# Substitutions in a nanobody against a HicB-like antitoxin

The target is a bacterial HicB-like antitoxin domain-containing protein.

Target sequence: MNYKIEIEQEEDGRYIAEIVELPGVLVYGNSQEEAILKVQALALRVLADQLEESELVENNLSLSFVTI

Starting nanobody binder, numbered sequentially along the chain: QVQLVESGGGVVQPGRSLRLSCAASGFLSDFDAIGWYRQAPGKQRELVARIRVRSGKINYADSVKGRFTISRDNSKNTMYLQMNSLKPEDTAVYYCAAEKWWDDGYVDVYWGQGTQVTVSS

The predicted pose of the binder on its target:
């Protein structure tokens, strides 16, 4: 499963990182590096919940995150 | 309390078009992002299309690029999904969604009840 991280600087100077493929997965950070780290952590928590709910069809997951 | 209501689903033949609408009880301009997701039986809910409200930035799933168009009409407080060149793999329940982003990093996601789209020969 390959997720795309989108980074932008908001008007207030904070960075926002989001993975639009996962609803609700976005974070603010004071730097790009912080936002990237946090959004990956949030995505992993969301995916863990989806696995426990049997919402994923594959039992052997391979995950990658690509910043674009 | 936010309520989202989808309409426009139905059964169509491959190659045909449908237009989905999503009406909101609050102003769509008060959200940070709005969009469409879909879920087929036995599959994960997936992104279809999403607009960031302030910037107008739009994201589409690769599987629908060039065929689907998301839009909104603020005067009617309505979001649309124009679905052209429909394929059997587009068969799913389609949900409209609205996002509220909070300064502490929390995101509220509000979902509609869903509208069925079935593409069959």
């Amino acid at each position: 499963m390959n997720y795309k991280i989108e980074i932008e600087q908001e008007e207030d100077g904070r960075y926002i990182a989001e993975i639009v493929e996962l609803p609700g997965v976005l974070v603010y950070g004071n730097s790009q590096e912080e936002a990237i780290l946090k959004v990956q952590a949030l995505a992993l928590r969301v995916l863990a919940d989806q696995l426990e709910e049997s919402e994923l069809v594959e039992n052997n997951l391979s995950l990658s995150f690509v910043t674009i | 309390q936010v309520q989202l209501v989808e309409s426009g689903g139905g059964v169509v033949q491959p190659g045909r078009s449908l237009r989905l609408s999503c009406a909101a009880s609050g102003f769509l301009s008060d959200f940070d992002a709005i969009g469409w997701y879909r879920q087929a039986p036995g599959k994960q809910r997936e992104l279809v299309a999403r607009i960031r409200v302030r910037s107008g930035k739009i994201n589409y799933a690769d599987s629908v690029k060039g065929r689907f168009t998301i839009s909104r009409d603020n005067s009617k407080n309505t979001m649309y999904l124009q679905m052209n060149s429909l394929k059997p793999e587009d068969t799913a329940v389609y949900y409209c969604a609205a996002e509220k982003w909070w300064d502490d990093g929390y995101v509220d996601v509000y979902w509609g009840q869903g509208t069925q789209v079935t593409v069959s020969s």

All structures and binding effects here are predictions from computer-generated interfaces, not measurements.

## Arginine in place of Asp103

The binder's CDR3 residue Asp103 makes a salt bridge and a backbone hydrogen bond to target Arg14. What does reversing its charge do?

Predicted binding is essentially unchanged, so the starting design remains the parent, the design on which variants are built. Arg103 loses the salt bridge but keeps the backbone bond, suggesting that the charge pair contributes little.

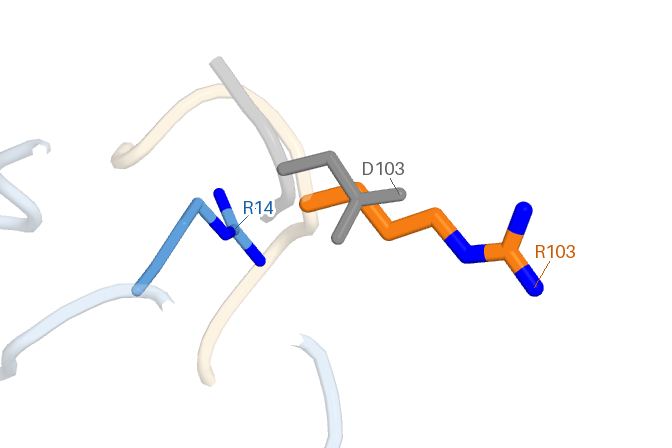
Arginine (orange) in place of binder Asp103 (gray), beside target Arg14 (blue). Throughout, dashed lines are the polar contacts of just the one model drawn; the text goes by what most predictions agree on, which may be fewer bonds.

## Serine in place of Asp103

What if the same aspartate, paired with target Arg14, becomes a small, neutral serine?

There is no predicted gain or loss, and Asp103 stays. The backbone hydrogen bond again survives without the salt bridge, consistent with a contact that needs no particular side chain.

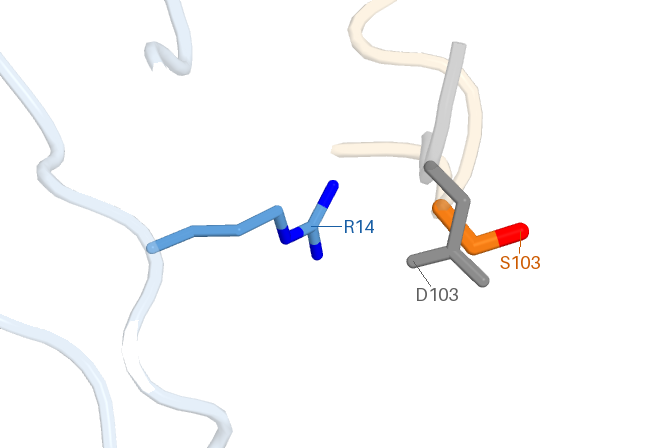
Serine in place of binder Asp103, beside target Arg14.

## Lysine in place of Arg54

In CDR2, Arg54 forms a salt bridge with target Glu10. How does lysine, also positive, compare?

The variant is level with the parent in predicted binding and is not adopted. Lys54 makes no lasting target contact, so this bridge appears dispensable.

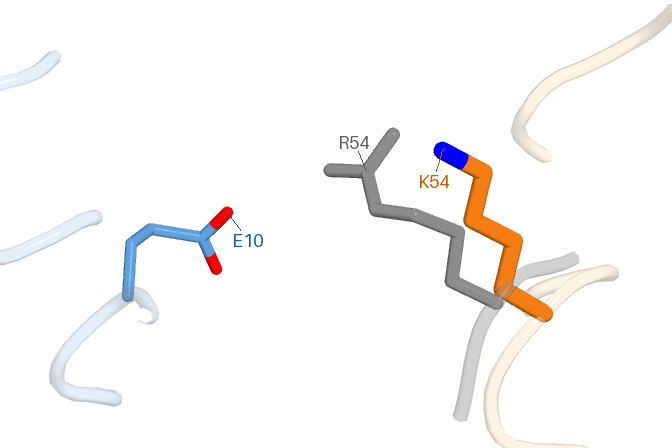
Lysine in place of binder Arg54, with target Glu10.

## Tryptophan in place of Glu99

Glu99 in CDR3 only grazes target Leu26. What happens with a bulky tryptophan here?

The result is a predicted loss, and Glu99 stays. The variant cannot be placed reliably on the target, leaving its contacts unknown. The indole ring may be too large for the space.

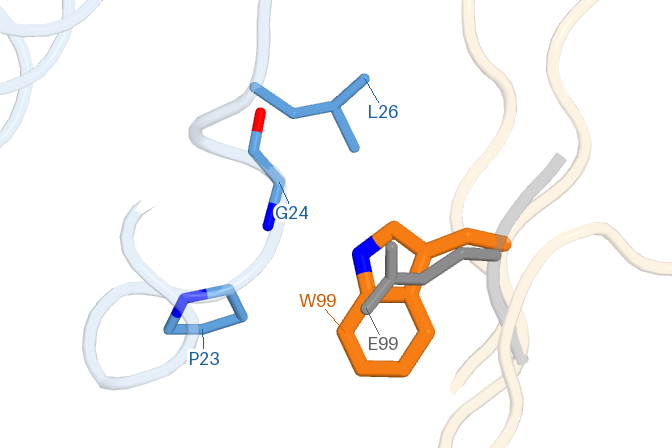
Tryptophan in place of binder Glu99, overlaid on the parent's pose with target Pro23, Gly24 and Leu26.

## Threonine in place of Ile58

Ile58 lies in CDR2 without consistently touching the target. Does a smaller, more polar threonine matter?

Predicted binding holds steady, and the parent is kept. Thr58 does not engage the target either, which probably explains the indifference.

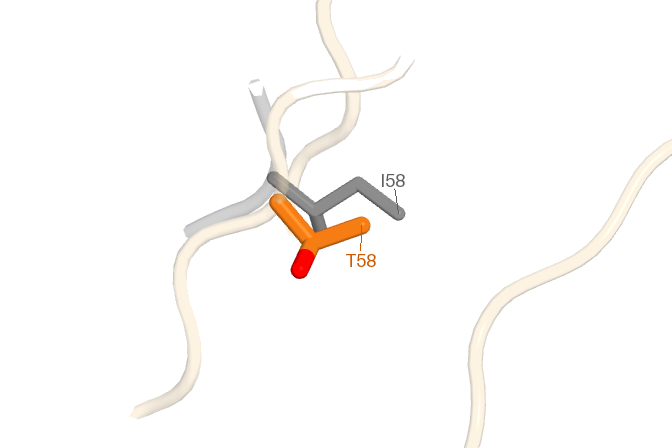
Threonine in place of binder Ile58, with no target residue near enough to show.

## Tyrosine in place of Arg52

Arg52 in CDR2 forms salt bridges with target Glu8 and Glu18. What is the effect of an aromatic tyrosine?

Tyrosine brings a predicted loss and is set aside. No dependable binding arrangement emerges. Its hydroxyl can donate a hydrogen bond, but that is probably a poor replacement for a positive charge between glutamates.

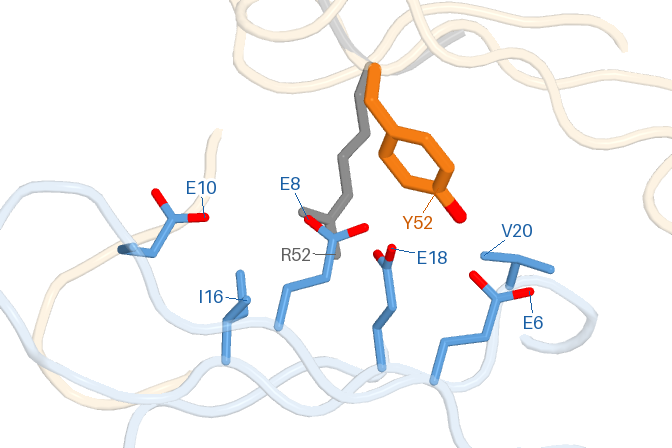
Tyrosine in place of binder Arg52, overlaid on the parent's pose near target Glu8, Glu10 and Glu18.

## Threonine in place of Trp102

Trp102 in CDR3 just brushes target Tyr28. What follows from shrinking it to threonine?

A predicted gain makes this variant the parent. Thr102 has no persistent target contact. Elsewhere, binder Arg52 now packs against target Ile16 and Glu18, binder Trp101 leaves target Ile16, and binder Arg54 approaches the like-charged target Arg14. Removing the ring may let the loops settle differently, though these mixed changes do not clearly explain the gain.

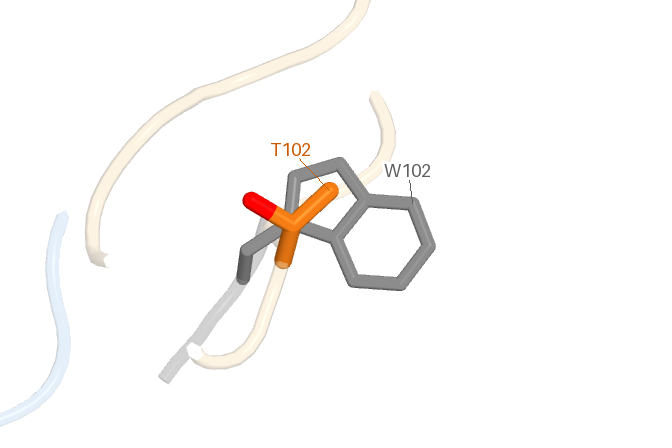
Threonine in place of binder Trp102, with the previous binder overlaid on the new pose and no target residue close enough to show.

## Arginine in place of Lys57

In this parent, Lys57 of CDR2 forms salt bridges with target Glu6 and Glu18. How does arginine fare with the same charge?

It gives a predicted loss, so lysine stays. Arg57 pairs with target Glu6 and Glu8, giving up Glu18, while binder Glu99 loses a hydrogen bond to the backbone of target Gly24. The broader guanidinium group may shift how the binder sits.

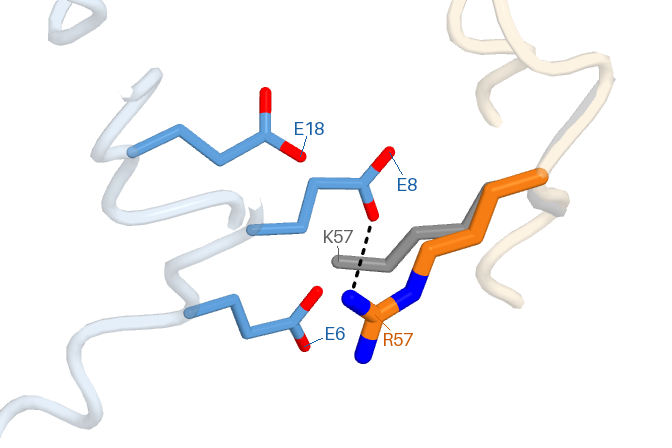
Arginine in place of binder Lys57, with target Glu6, Glu8 and Glu18.

## Aspartate in place of Asn59

Asn59 in CDR2 hydrogen-bonds to target Glu6 and rests against target Val20. What does aspartate, similar in shape but negative, do?

The predicted loss is large, and Asn59 is retained. The modelled complex is too uncertain to assign contacts. Aspartate lacks the amide's hydrogen-bond donor and would probably repel target Glu6.

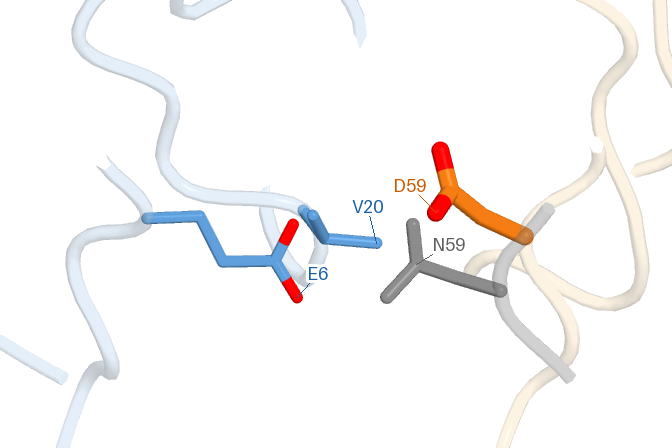
Aspartate in place of binder Asn59, with target Glu6 and Val20.

## Phenylalanine in place of Arg52

Binder Arg52 now forms salt bridges with target Glu8, Glu10 and Glu18 and packs against Ile16 and Glu18. What if it becomes a nonpolar ring?

Phenylalanine causes a large predicted loss and is dropped. As with tyrosine, the binder finds no reliable placement. Both results suggest that this acidic patch needs a positive partner more than aromatic packing.

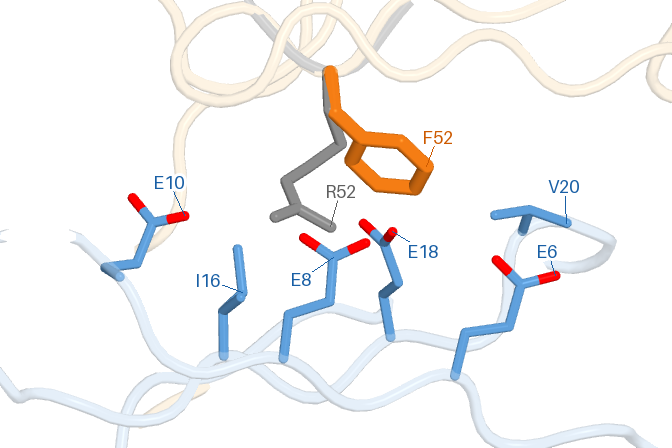
Phenylalanine in place of binder Arg52, overlaid on the parent's pose near target Glu8, Glu10, Ile16 and Glu18.

## Tyrosine in place of Asn59

Binder Asn59 touches both the acidic Glu6 and the nonpolar Val20 of the target. How does tyrosine, with a hydroxyl and a ring, suit that setting?

A large predicted loss leaves the parent in place. The variant's position on the target is uncertain, but tyrosine plausibly reaches too far to reproduce the short amide's hydrogen bond.

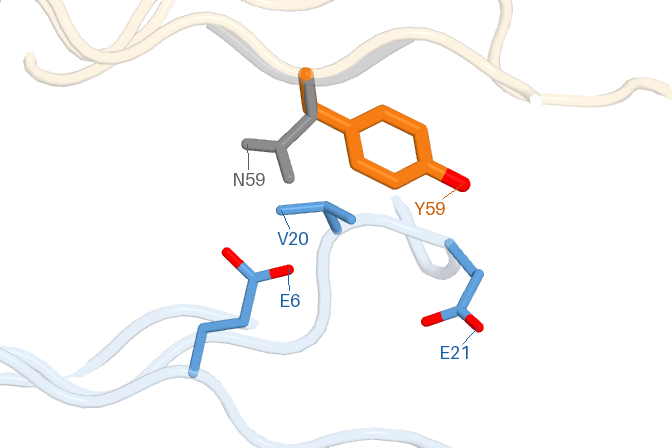
Tyrosine in place of binder Asn59, overlaid on the parent's pose with target Glu6, Val20 and Glu21.

## Leucine in place of Val107

Val107 in CDR3 lies against target Gly24 and Leu26. What comes of leucine, one carbon larger?

The outcome is a large predicted loss, so valine stays. No trustworthy complex is obtained. Glycine allows a close approach to the target's backbone, and leucine's longer, differently branched side chain may not fit there.

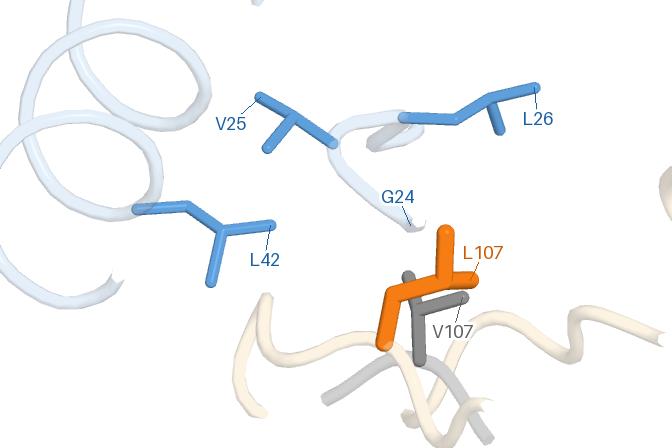
Leucine in place of binder Val107, with target Gly24, Val25, Leu26 and Leu42.

## Arginine in place of Asn59

What happens when binder Asn59, bonded to target Glu6 and touching target Val20, becomes a positive arginine?

This variant shows a large predicted loss and is discarded. It has no well-defined binding arrangement. Because the charge should suit target Glu6, excess length is the likelier problem.

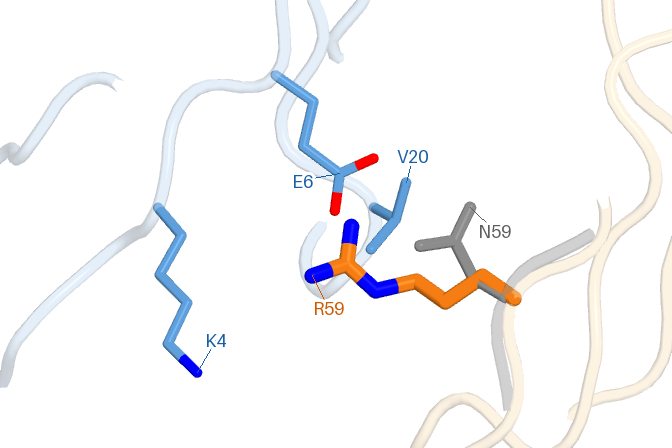
Arginine in place of binder Asn59, overlaid on the parent's pose with target Lys4, Glu6 and Val20.

## Methionine in place of Asp32

Asp32 in CDR1 hydrogen-bonds to target Tyr28. What does a flexible, nonpolar methionine change?

It yields a predicted gain and joins Thr102 in the new parent. Met32 gives up the hydrogen bond and packs against target Leu26. Covering this nonpolar strand residue is probably worth more than the polar contact.

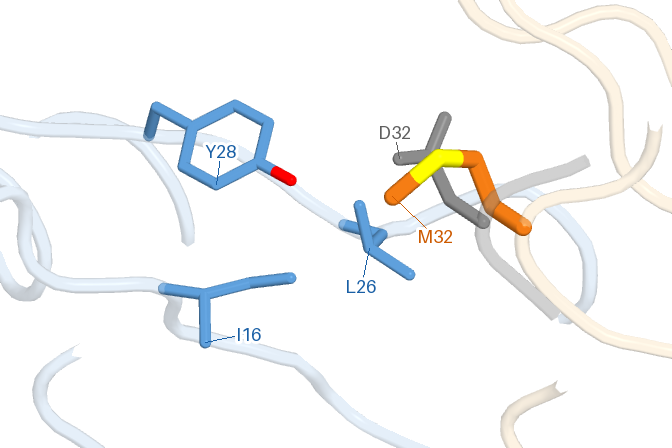
Methionine in place of binder Asp32, with target Ile16, Leu26 and Tyr28.

## Histidine in place of Asn59

Binder Asn59 still bonds to target Glu6 and touches target Val20. How does histidine's compact polar ring compare?

Histidine produces a predicted loss and is not carried forward. His59 keeps the contact with target Val20 but loses the hydrogen bond, and binder Lys57 loses its bridge to target Glu18. Together, the substitutions here suggest a need for a small, neutral donor with asparagine's geometry.

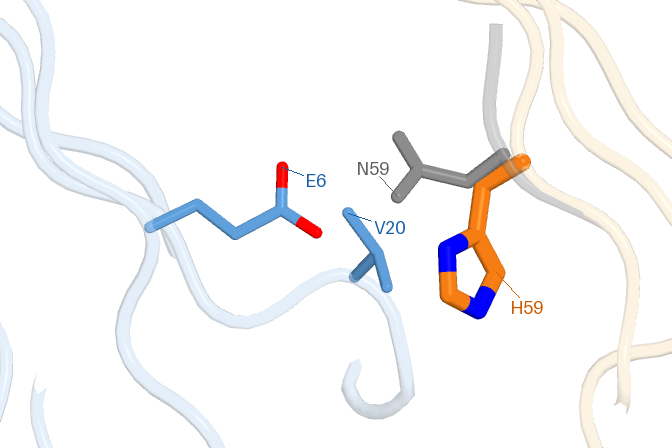
Histidine in place of binder Asn59, with target Glu6 and Val20.

## Tryptophan in place of Met32

Binder Met32 sits against target Leu26. What results from the larger, more rigid tryptophan?

There is a predicted gain, and this variant becomes the parent. Trp32 covers target Ile16 and Leu26 and hydrogen-bonds to target Glu18. Binder Leu47 no longer packs against target Val20, nor binder Arg52 against target Ile16 and Glu18. The indole's broad face and NH donor apparently outweigh those lost contacts.

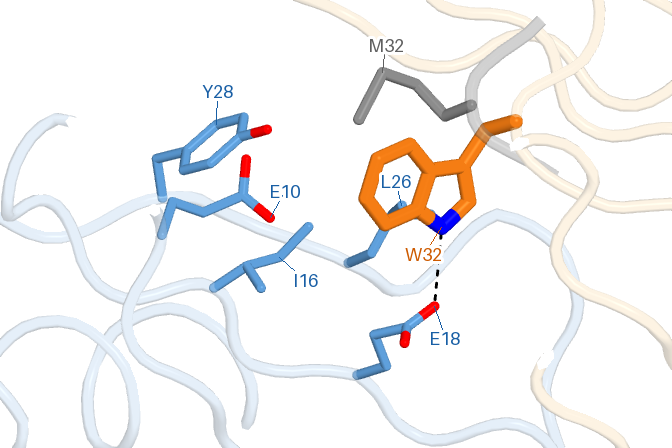
Tryptophan in place of binder Met32, with target Glu10, Ile16, Glu18, Leu26 and Tyr28.

## Alanine in place of Trp101

Trp101 in CDR3 rests on target Leu26 and Tyr28. What does trimming it to alanine do?

A predicted loss follows, so tryptophan is kept. Ala101 makes no stable target contact, presumably because a methyl group cannot reach the surface the ring covers.

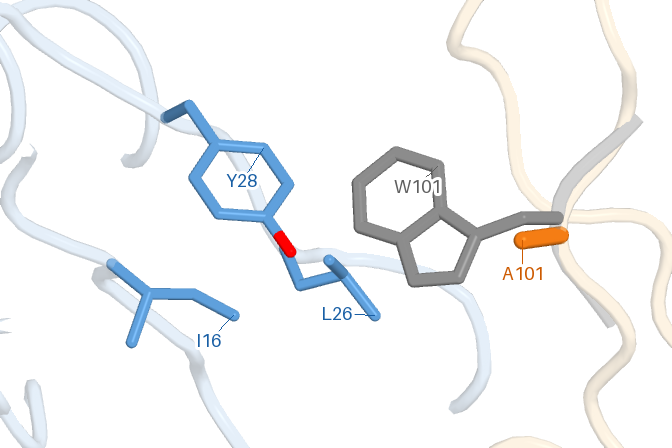
Alanine in place of binder Trp101, with target Ile16, Leu26 and Tyr28.

## The design with Trp32 and Thr102

The best design overall has tryptophan in place of Asp32 and threonine in place of Trp102, for a large predicted gain over the start.

Final sequence: QVQLVESGGGVVQPGRSLRLSCAASGFLSDFWAIGWYRQAPGKQRELVARIRVRSGKINYADSVKGRFTISRDNSKNTMYLQMNSLKPEDTAVYYCAAEKWTDDGYVDVYWGQGTQVTVSS

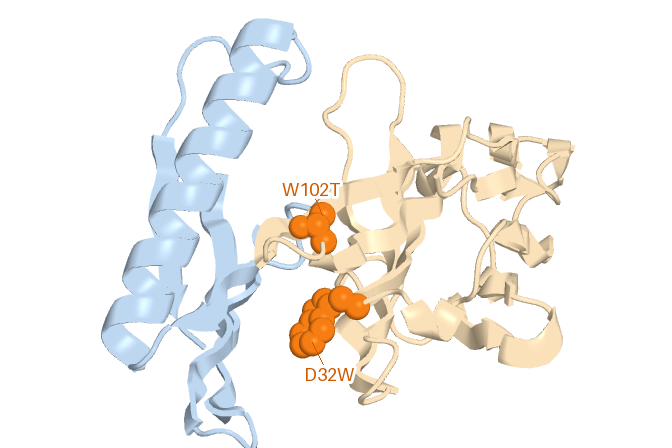
The final complex, with the target pale blue, the binder pale orange and its substituted side chains, Trp32 and Thr102, as orange spheres.

## What this target wants from a binder

The predictions favor positive CDR2 side chains facing the target's acidic strands. In the final design, binder Arg52 pairs with target Glu8, Glu10 and Glu18, binder Lys57 with target Glu6, and the untested binder Arg50 with target Glu18. Beside them, binder position 59 prefers asparagine's short amide to every alternative tried.

Around target Leu26, the predictions favor nonpolar side chains sized to their sites: tryptophan at binder positions 32 and 101, and compact valine at 107. Binder Tyr37, Val109 and Trp111 cover target Pro23, though their contributions are untested. At binder position 102, which hardly engages the target, threonine is preferred to tryptophan, while positions 54, 58 and 103 tolerate the substitutions tried.

In the binder, the predictions argue against aromatic rings at 52, arginine at 57, acidic or larger residues at 59, tryptophan at 99, alanine at 101 and leucine at 107. Even a conservative substitution can bring a predicted loss, so side-chain length and shape deserve as much attention as charge.